Substitutions in an antibody Fv against YabA

The target is the replication initiation control protein YabA from Streptococcus mutans serotype c: MDKKDLFDVFDGFSQNLMETLAEAEALKKQVQDLVEQNASLRLENDKLRDRLSHFSQMEESDPSSKAISSRKENLENIYEDGFHICTFFYGQRRENNEDCAFCMELLYRE

The starting Fv, numbered sequentially along each chain, is: VH: QVQLVQSGAEVKKPGASVKVSCKGSGYNLKYHYLHWVRQAPGQRLEWIGEIAFKGDIARYNQKFKGRVTLTVDISASTAYMELSSLRSEDTAVYYCARLKSLDSSFDIWGQGTLVTVSS VL: DVVMTQSPLSLPVTPGEPASISCRSSQSLYHSKRGSYLNWYLQKPGQSPQLLIYGASNRASGVPDRFSGSGSGTDFTLKISRVEAEDVGVYYCMQSRRLPFTFGQGTKVEIK

Computed backbone of the complex, before any changes:
Amino acid sequence: MDKKDLFDVFDGFSQNLMETLAEAEALKKQVQDLVEQNASLRLENDKLRDRLSHFSQMEESDPSSKAISSRKENLENIYEDGFHICTFFYGQRRENNEDCAFCMELLYRE
Amino acid sequence: QVQLVQSGAEVKKPGASVKVSCKGSGYNLKYHYLHWVRQAPGQRLEWIGEIAFKGDIARYNQKFKGRVTLTVDISASTAYMELSSLRSEDTAVYYCARLKSLDSSFDIWGQGTLVTVSS
Amino acid sequence: DVVMTQSPLSLPVTPGEPASISCRSSQSLYHSKRGSYLNWYLQKPGQSPQLLIYGASNRASGVPDRFSGSGSGTDFTLKISRVEAEDVGVYYCMQSRRLPFTFGQGTKVEIK
Repeated sequence: MDKKDLFDVFDGFSQNLMETLAEAEALKKQVQDLVEQNASLRLENDKLRDRLSHFSQMEESDPSSKAISSRKENLENIYEDGFHICTFFYGQRRENNEDCAFCMELLYRE
Repeated sequence: QVQLVQSGAEVKKPGASVKVSCKGSGYNLKYHYLHWVRQAPGQRLEWIGEIAFKGDIARYNQKFKGRVTLTVDISASTAYMELSSLRSEDTAVYYCARLKSLDSSFDIWGQGTLVTVSS
Repeated sequence: DVVMTQSPLSLPVTPGEPASISCRSSQSLYHSKRGSYLNWYLQKPGQSPQLLIYGASNRASGVPDRFSGSGSGTDFTLKISRVEAEDVGVYYCMQSRRLPFTFGQGTKVEIK
């Protein structure tokens, strides 16, 4: 192997490292964008939940079983609209509207 | 298409432990509980417990409290049931099953794993 | 625990004749929004159990329409309108209303 062939191998390796670094930076940017989108959606969900809690408080002159029943009906509607209501996936859209055992447990299991 | 495939038969001595695996394929496990049920020869089916594939949440039949441990490996889509301090009464076929939450029914069952406890 | 009681425990039948299996629970399995948490399973010889009926009366996918379930609350019935040779095995009711889930004793259906 002559010296020129050896340096060509190192140049090829260096090119590959530069390309890999560029791909890593692009992926990092995509992850950062998704994290920001996720944070924005969570803030919007929290704001909507605060408004719903405010309406529930205005309805609750009698906080007993009626209040509990009304909250379950709200959660049931959110789930039927295609969203998770469980602690693991709250506010996320259900993939292909597949059932979620954790949501169903919250709604129905005693 | 959707399947639960269990590990093979085991022969154990009293006092030993056994660990049975249950691998799911063809569906998304992260939204479900996987349940374990056993059947001793000539006896009815008996519920052992359930485990979530997310959050490491397990619930057990009190009959087995302290002897059974349910675990999951989400990346391998595999659940495990470990039963310790084996007795001859633990000789049974052990099944894993998926609970379809909307219907509250076991719509998918593994093929079963025979565990024999003999001296 | 919810106790599940089946009758009969043994049911020899002639092919083409109807069969009926009873299941009773010690507590109500009824939920006002979900119906009754009662399932029926068939375990054919050498096989895993397979779901026949959920919610007391709903046939699982692929189950022939000769199988039907009825009842609510505490008293449930599985009917086979015309028993076929492939229907032999042990039939179990199960409640999924409360943990631990519990099964009936089983009803062995066999051809005379």

All structures and binding effects described here come from computational prediction, not from measurement.

The first mutant changes heavy-chain tyrosine 31 to serine and histidine 32 to threonine in CDR-H1, and light-chain lysine 33 to methionine and arginine 98 to histidine. The starting design, our reference, has no reliable placement on YabA, so its contacts are unknown. The mutant is expected to hurt, with some doubt. It too lacks a dependable pose and is dropped.

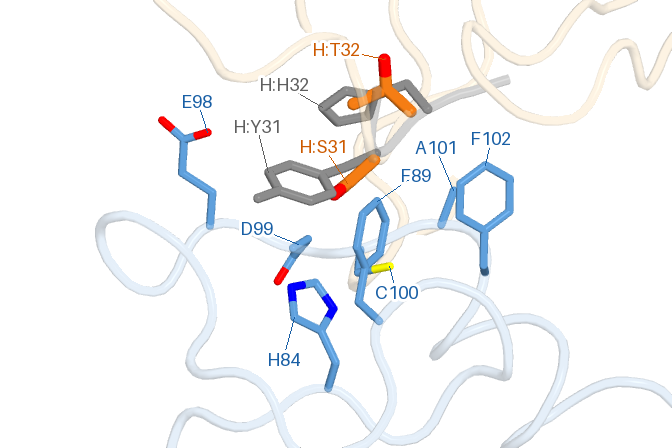
Heavy-chain tyrosine 31 to serine and histidine 32 to threonine (old side chains gray, new orange), with target His84, Phe89 and Glu98 (blue). Each close-up shows one of several predicted models, with close polar atoms joined by dashes; the description keeps to bonds found in a majority of the models.

Next, heavy-chain histidine 32 to threonine comes with heavy-chain leucine 102 to glycine in CDR-H3 and light-chain tyrosine 37 to phenylalanine. These are predicted to be harmless but no improvement, so the reference stays. The placement remains uncertain.

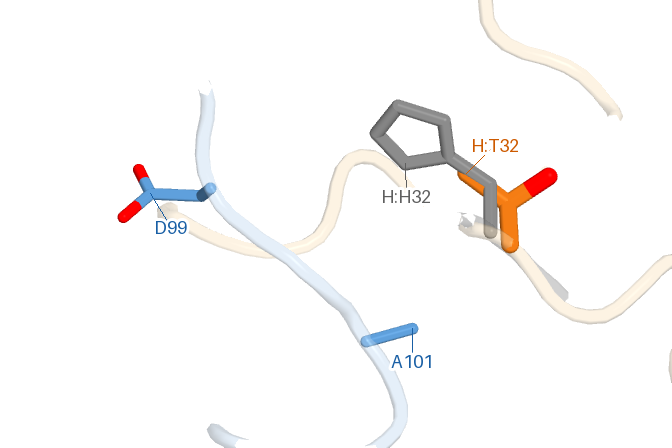
Heavy-chain histidine 32 to threonine, with target Asp99 and Ala101.

The third mutant takes heavy-chain tyrosine 31 to asparagine, and light-chain arginine 34 to asparagine and arginine 98 to lysine. It is predicted to bind more weakly. A ring and a positive charge are gone, but no trustworthy contacts show whether either matters.

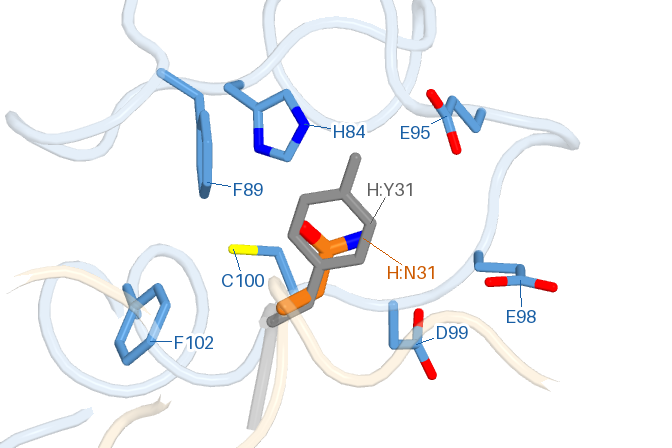
Heavy-chain tyrosine 31 to asparagine, with target His84, Phe89 and Glu95.

Heavy-chain tyrosine 31 to arginine and tyrosine 33 to phenylalanine are then combined with light-chain arginine 97 to asparagine in CDR-L3. The set is predicted to be harmful, and the model is too uncertain to say why.

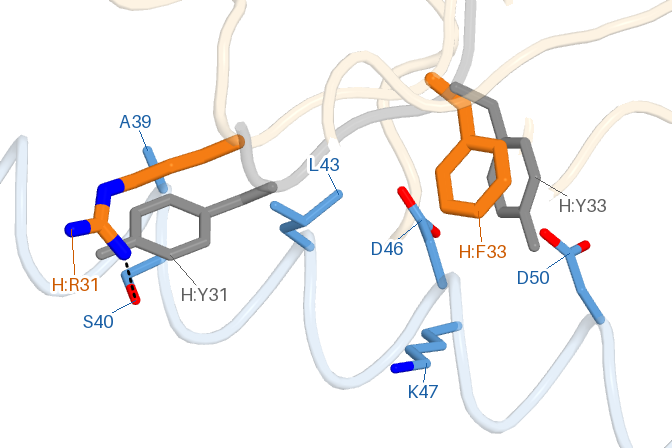
Heavy-chain tyrosine 31 to arginine and tyrosine 33 to phenylalanine, with target Leu43 and Asp46, the old binder overlaid on the new pose.

The fifth mutant changes heavy-chain asparagine 28 to threonine, serine 101 to threonine and leucine 102 to glycine. Predicted binding is about the same, and no clear pose emerges.

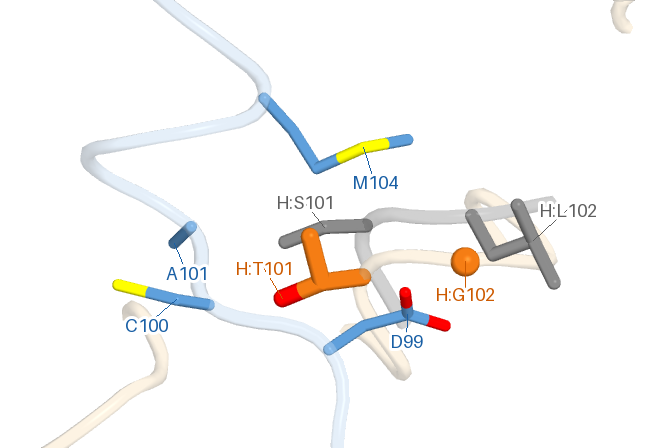
Heavy-chain serine 101 to threonine and leucine 102 to glycine, with target Asp99 and Met104.

Rings enter all three heavy-chain loops with lysine 30 to phenylalanine, lysine 54 to tryptophan and leucine 102 to histidine. This is expected neither to help nor to hurt. The added aromatic surface does not settle the antibody on a site.

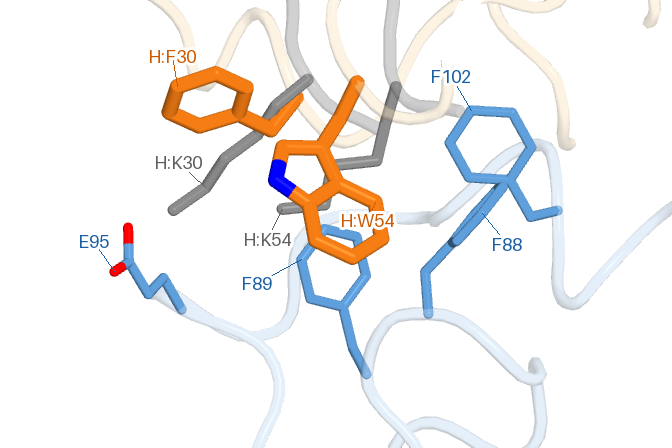
Heavy-chain lysine 54 to tryptophan and lysine 30 to phenylalanine, with target Phe88, Phe89 and Phe102.

The seventh mutant joins heavy-chain histidine 32 to threonine, serine 101 to threonine and leucine 102 to glycine with light-chain arginine 97 to leucine. It is tentatively predicted to bind more weakly, with no reliable contacts to explain it.

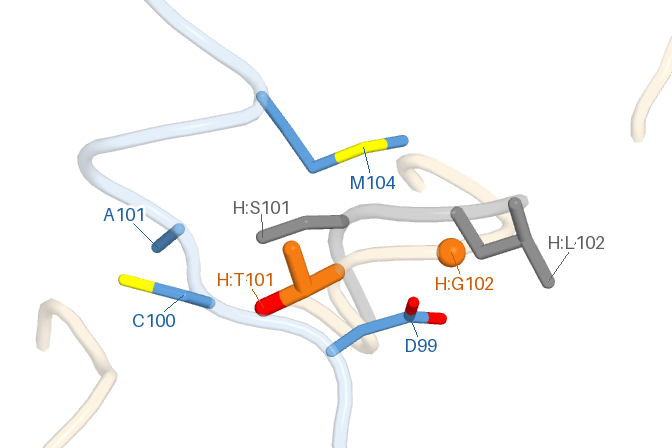
Heavy-chain serine 101 to threonine and leucine 102 to glycine, with target Cys100 and Ala101.

Heavy-chain tyrosine 33 to phenylalanine and leucine 99 to alanine follow, along with light-chain serine 32 to lysine. They are predicted to be harmless, without benefit, and the binding site is still unresolved.

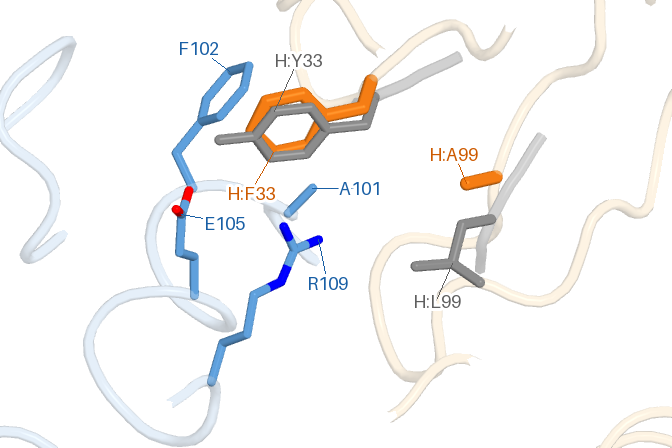
Heavy-chain tyrosine 33 to phenylalanine and leucine 99 to alanine, with target Phe102 and Glu105.

The ninth mutant changes heavy-chain glutamate 50 to tyrosine and alanine 52 to leucine in CDR-H2, and light-chain arginine 34 to tyrosine and tyrosine 37 to leucine in CDR-L1. It is expected to hurt, for reasons its uncertain pose cannot reveal.

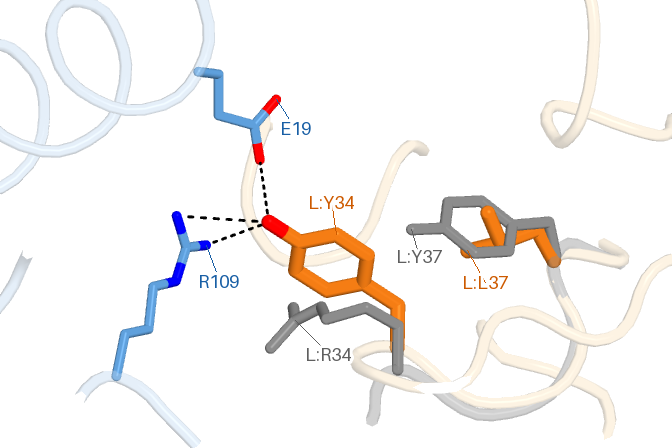
Light-chain arginine 34 to tyrosine and tyrosine 37 to leucine, with target Glu19 and Arg109, the old binder overlaid on the new pose.

Next come heavy-chain asparagine 28 to arginine, tyrosine 31 to tryptophan, tyrosine 33 to tryptophan and arginine 59 to lysine. Weaker binding is predicted. Enlarging the CDR-H1 rings in this combination yields no convincing placement.

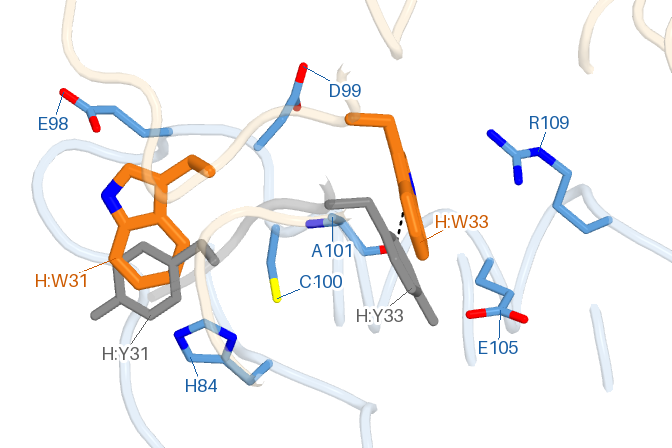
Heavy-chain tyrosines 31 and 33 to tryptophan, with target His84, Ala101 and Glu105.

The eleventh mutant takes heavy-chain histidine 32 to leucine, and light-chain histidine 31 to tryptophan and arginine 34 to tryptophan. This exchange of polar for hydrophobic side chains is predicted to be harmful, and its contacts cannot be assigned.

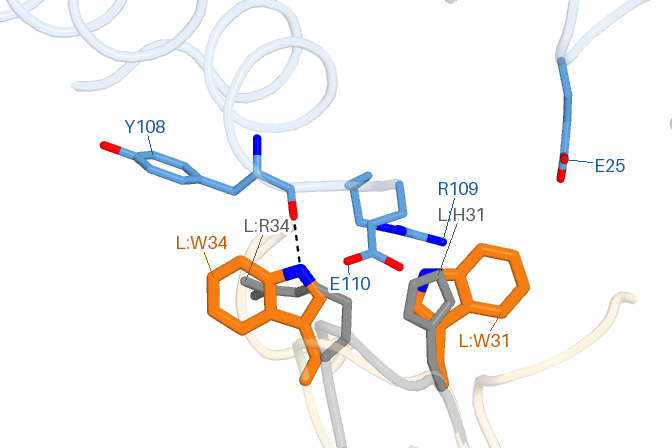
Light-chain arginine 34 and histidine 31 to tryptophan, with target Tyr108 and Glu110, the old binder overlaid on the new pose.

The twelfth mutant changes heavy-chain lysine 54 to valine and leucine 102 to lysine, and light-chain tyrosine 30 to valine. It is predicted to bind far more tightly and replaces the starting design as the reference.

A defined pose now appears on the C-terminal part of YabA. Heavy-chain Val54 in CDR-H2 nestles against target Phe88, Phe89 and Phe102, a hydrophobic cluster that plausibly suits compact valine better than charged lysine or the bulky tryptophan tried earlier. Heavy-chain Lys102 lies against target Asp99, where its positive charge may be welcome, while light-chain Val30 makes no lasting contact. Since the substitutions arrive together, none can take sole credit.

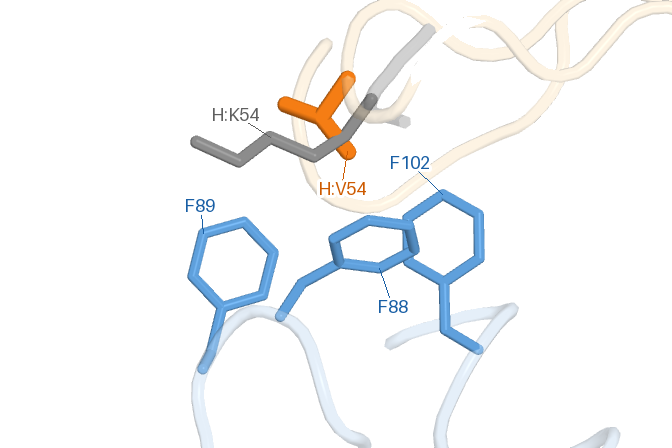
Heavy-chain lysine 54 to valine, with target Phe88, Phe89 and Phe102.

The next mutant changes heavy-chain histidine 32 to tyrosine and serine 105 to glutamate, and light-chain tyrosine 37 to leucine. Of the old residues, only the histidine engages YabA, through a hydrogen bond to target Glu98. The set is predicted to be slightly helpful and becomes the reference. Heavy-chain Tyr32 merely grazes target Glu98, Asp99 and Ala101, the other two new residues have no stable partners, and heavy-chain Lys102 leaves target Asp99. These contacts do not explain the gain.

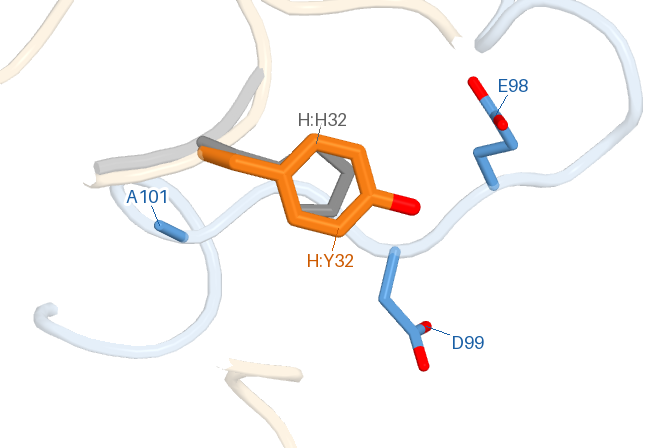
Heavy-chain histidine 32 to tyrosine, with target Glu98, Asp99 and Ala101.

Heavy-chain alanine 52 to valine is then tried with light-chain histidine 31 to phenylalanine and lysine 33 to glutamate. The alanine rests on target Phe102. The histidine hydrogen-bonds to the backbone of target Tyr108 and touches both that residue and Glu110, while the lysine lies along target Tyr108 and forms a salt bridge with target Glu76.

This mutant is predicted to bind far more weakly and is discarded. It no longer has a dependable pose. Glutamate would likely repel target Glu76, phenylalanine cannot supply the histidine's hydrogen bond, and valine may crowd target Phe102. Any of these could contribute.

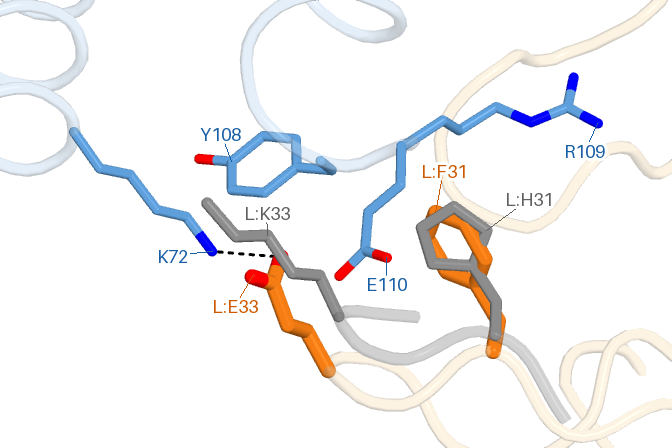
Light-chain lysine 33 to glutamate and histidine 31 to phenylalanine, with target Lys72, Tyr108 and Glu110, the old binder overlaid on the new pose.

The fifteenth mutant changes heavy-chain aspartate 56 to asparagine and aspartate 103 to threonine, and light-chain arginine 98 to glutamine and phenylalanine 101 to tyrosine. None of the old residues consistently touches YabA. The substitutions are expected to help slightly and are carried into the reference.

The new residues make no consistent contact either, but heavy-chain Tyr32 now leans on target Glu98 and hydrogen-bonds to it, and heavy-chain Lys102 returns to target Asp99. Removing two carboxylates may ease the approach to this acidic surface, or the loops may simply sit differently.

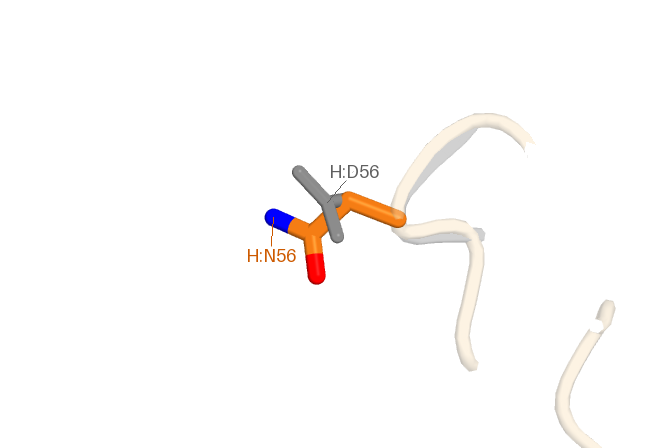
Heavy-chain aspartate 56 to asparagine, with no target residue near enough to draw.

Next are heavy-chain tyrosine 31 to histidine, tyrosine 32 to threonine and serine 101 to threonine. Heavy-chain Tyr31 sits among target His84, Phe89, Glu95, Glu98 and Cys100. It hydrogen-bonds to His84 and the Glu95 backbone, and its own backbone bonds to that of target Ala101. Heavy-chain Tyr32 holds target Glu98, and the serine touches target Ala101 and Met104.

The combination is predicted to be very harmful, so the reference stands. Heavy-chain His31 keeps the backbone bond to target Ala101 and some packing, but loses the other hydrogen bonds and both glutamates. Heavy-chain Thr32 only brushes target Ala101 and Phe102. Elsewhere, heavy-chain Lys30 and Lys102 leave target Phe89 and Tyr108, respectively, and heavy-chain Glu50 nears the like-charged target Glu105. Target Asp99 gains contact with heavy-chain Thr101 and a salt bridge with heavy-chain Lys102, apparently too little to compensate.

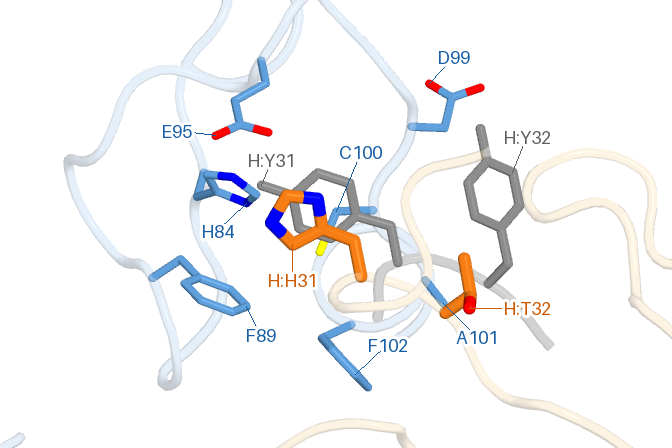
Heavy-chain tyrosine 31 to histidine and tyrosine 32 to threonine, with target His84, Phe89 and Glu95.

Another mutant changes heavy-chain tyrosine 31 to serine, valine 54 to tyrosine and arginine 59 to asparagine, and light-chain arginine 34 to phenylalanine. In the reference, the tyrosine makes the network just described and the valine meets the phenylalanine cluster. Heavy-chain Arg59 forms a salt bridge with target Glu105, and light-chain Arg34 lies against target Tyr108.

Far weaker binding is predicted, and the mutant is set aside. Heavy-chain Ser31 retains only target Cys100 and the backbone bond to target Ala101. Heavy-chain Tyr54 reaches target Phe88 and Phe89 but not Phe102, and heavy-chain Asn59 has no partner, although light-chain Phe34 still meets target Tyr108. Heavy-chain Lys30 and Tyr32 also lose their bonds to target Glu95 and Glu98. New contacts from heavy-chain Asn28, Gln62 and Ser101 seem unable to offset so much lost packing and charge pairing.

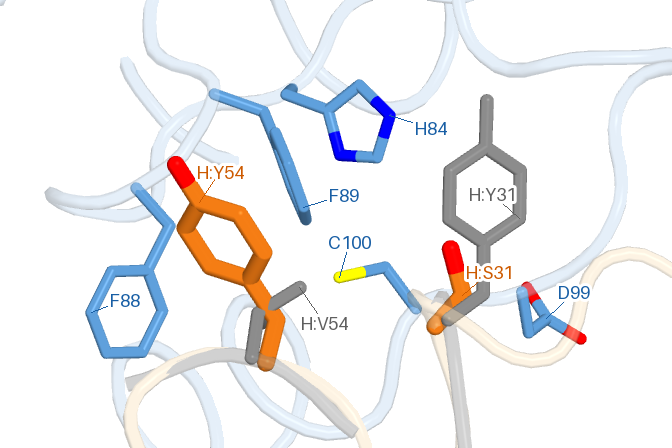
Heavy-chain tyrosine 31 to serine and valine 54 to tyrosine, with target His84, Phe88 and Phe89, the old binder overlaid on the new pose.

The eighteenth mutant takes heavy-chain leucine 29 to phenylalanine and alanine 52 to glycine, and light-chain serine 36 to asparagine. Only the alanine has a regular partner, target Phe102. The substitutions are expected to hurt and are not kept. Glycine scarcely reaches that ring and the other new residues stay unengaged, though light-chain Lys33 gains contact with target Lys72. Since mutants carrying leucine or valine at heavy-chain position 52 also fare worse, a methyl group may be the size that fits.

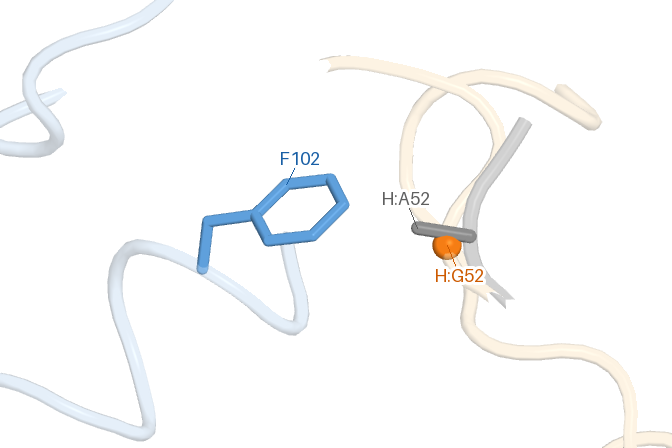
Heavy-chain alanine 52 to glycine, with target Phe102.

The best design combines the twelfth, thirteenth and fifteenth mutants. It is predicted to bind far more tightly than the start, with moderate confidence in the modelled interface.

Its sequence is: VH: QVQLVQSGAEVKKPGASVKVSCKGSGYNLKYYYLHWVRQAPGQRLEWIGEIAFVGNIARYNQKFKGRVTLTVDISASTAYMELSSLRSEDTAVYYCARLKSKTSEFDIWGQGTLVTVSS VL: DVVMTQSPLSLPVTPGEPASISCRSSQSLVHSKRGSLLNWYLQKPGQSPQLLIYGASNRASGVPDRFSGSGSGTDFTLKISRVEAEDVGVYYCMQSRQLPYTFGQGTKVEIK

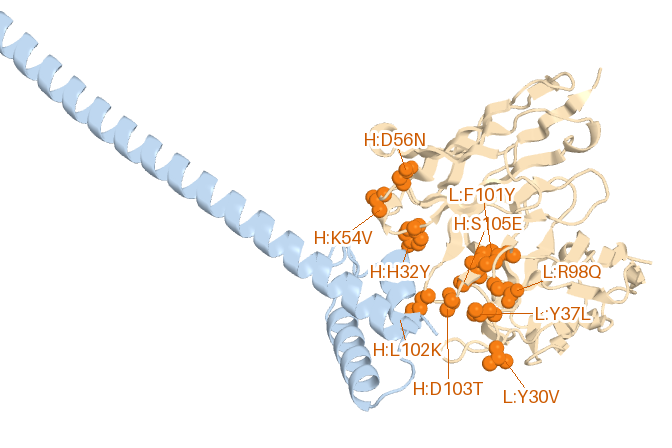
The final complex, with the target pale blue, the binder pale orange and side chains that differ from the start as orange spheres.

The predictions favor a binder that covers YabA's aromatic residues and offers hydrogen bonds and positive charges to the surrounding acids. On the heavy chain, that means tyrosine at 31, with its ring and hydroxyl beside target His84 and Phe89, and tyrosines at 32 and 33 for target Glu98 and Glu105. Compact nonpolar heavy-chain Ala52 and Val54, joined by Ile57, cover the phenylalanine cluster, while heavy-chain Lys30, Arg59 and Lys102 meet target Glu95, Glu105 and Asp99. Light-chain His31, Lys33 and Arg34 gather around target Tyr108, and light-chain Lys33 and Arg97 form salt bridges with target Glu76 and Glu110.

The predictions disfavor replacing heavy-chain Tyr31, resizing heavy-chain Ala52, and removing or reversing the salt-bridging charges, and they show no reward for simply adding large rings. Because every mutant carries several substitutions, each of these preferences is an inference from combinations.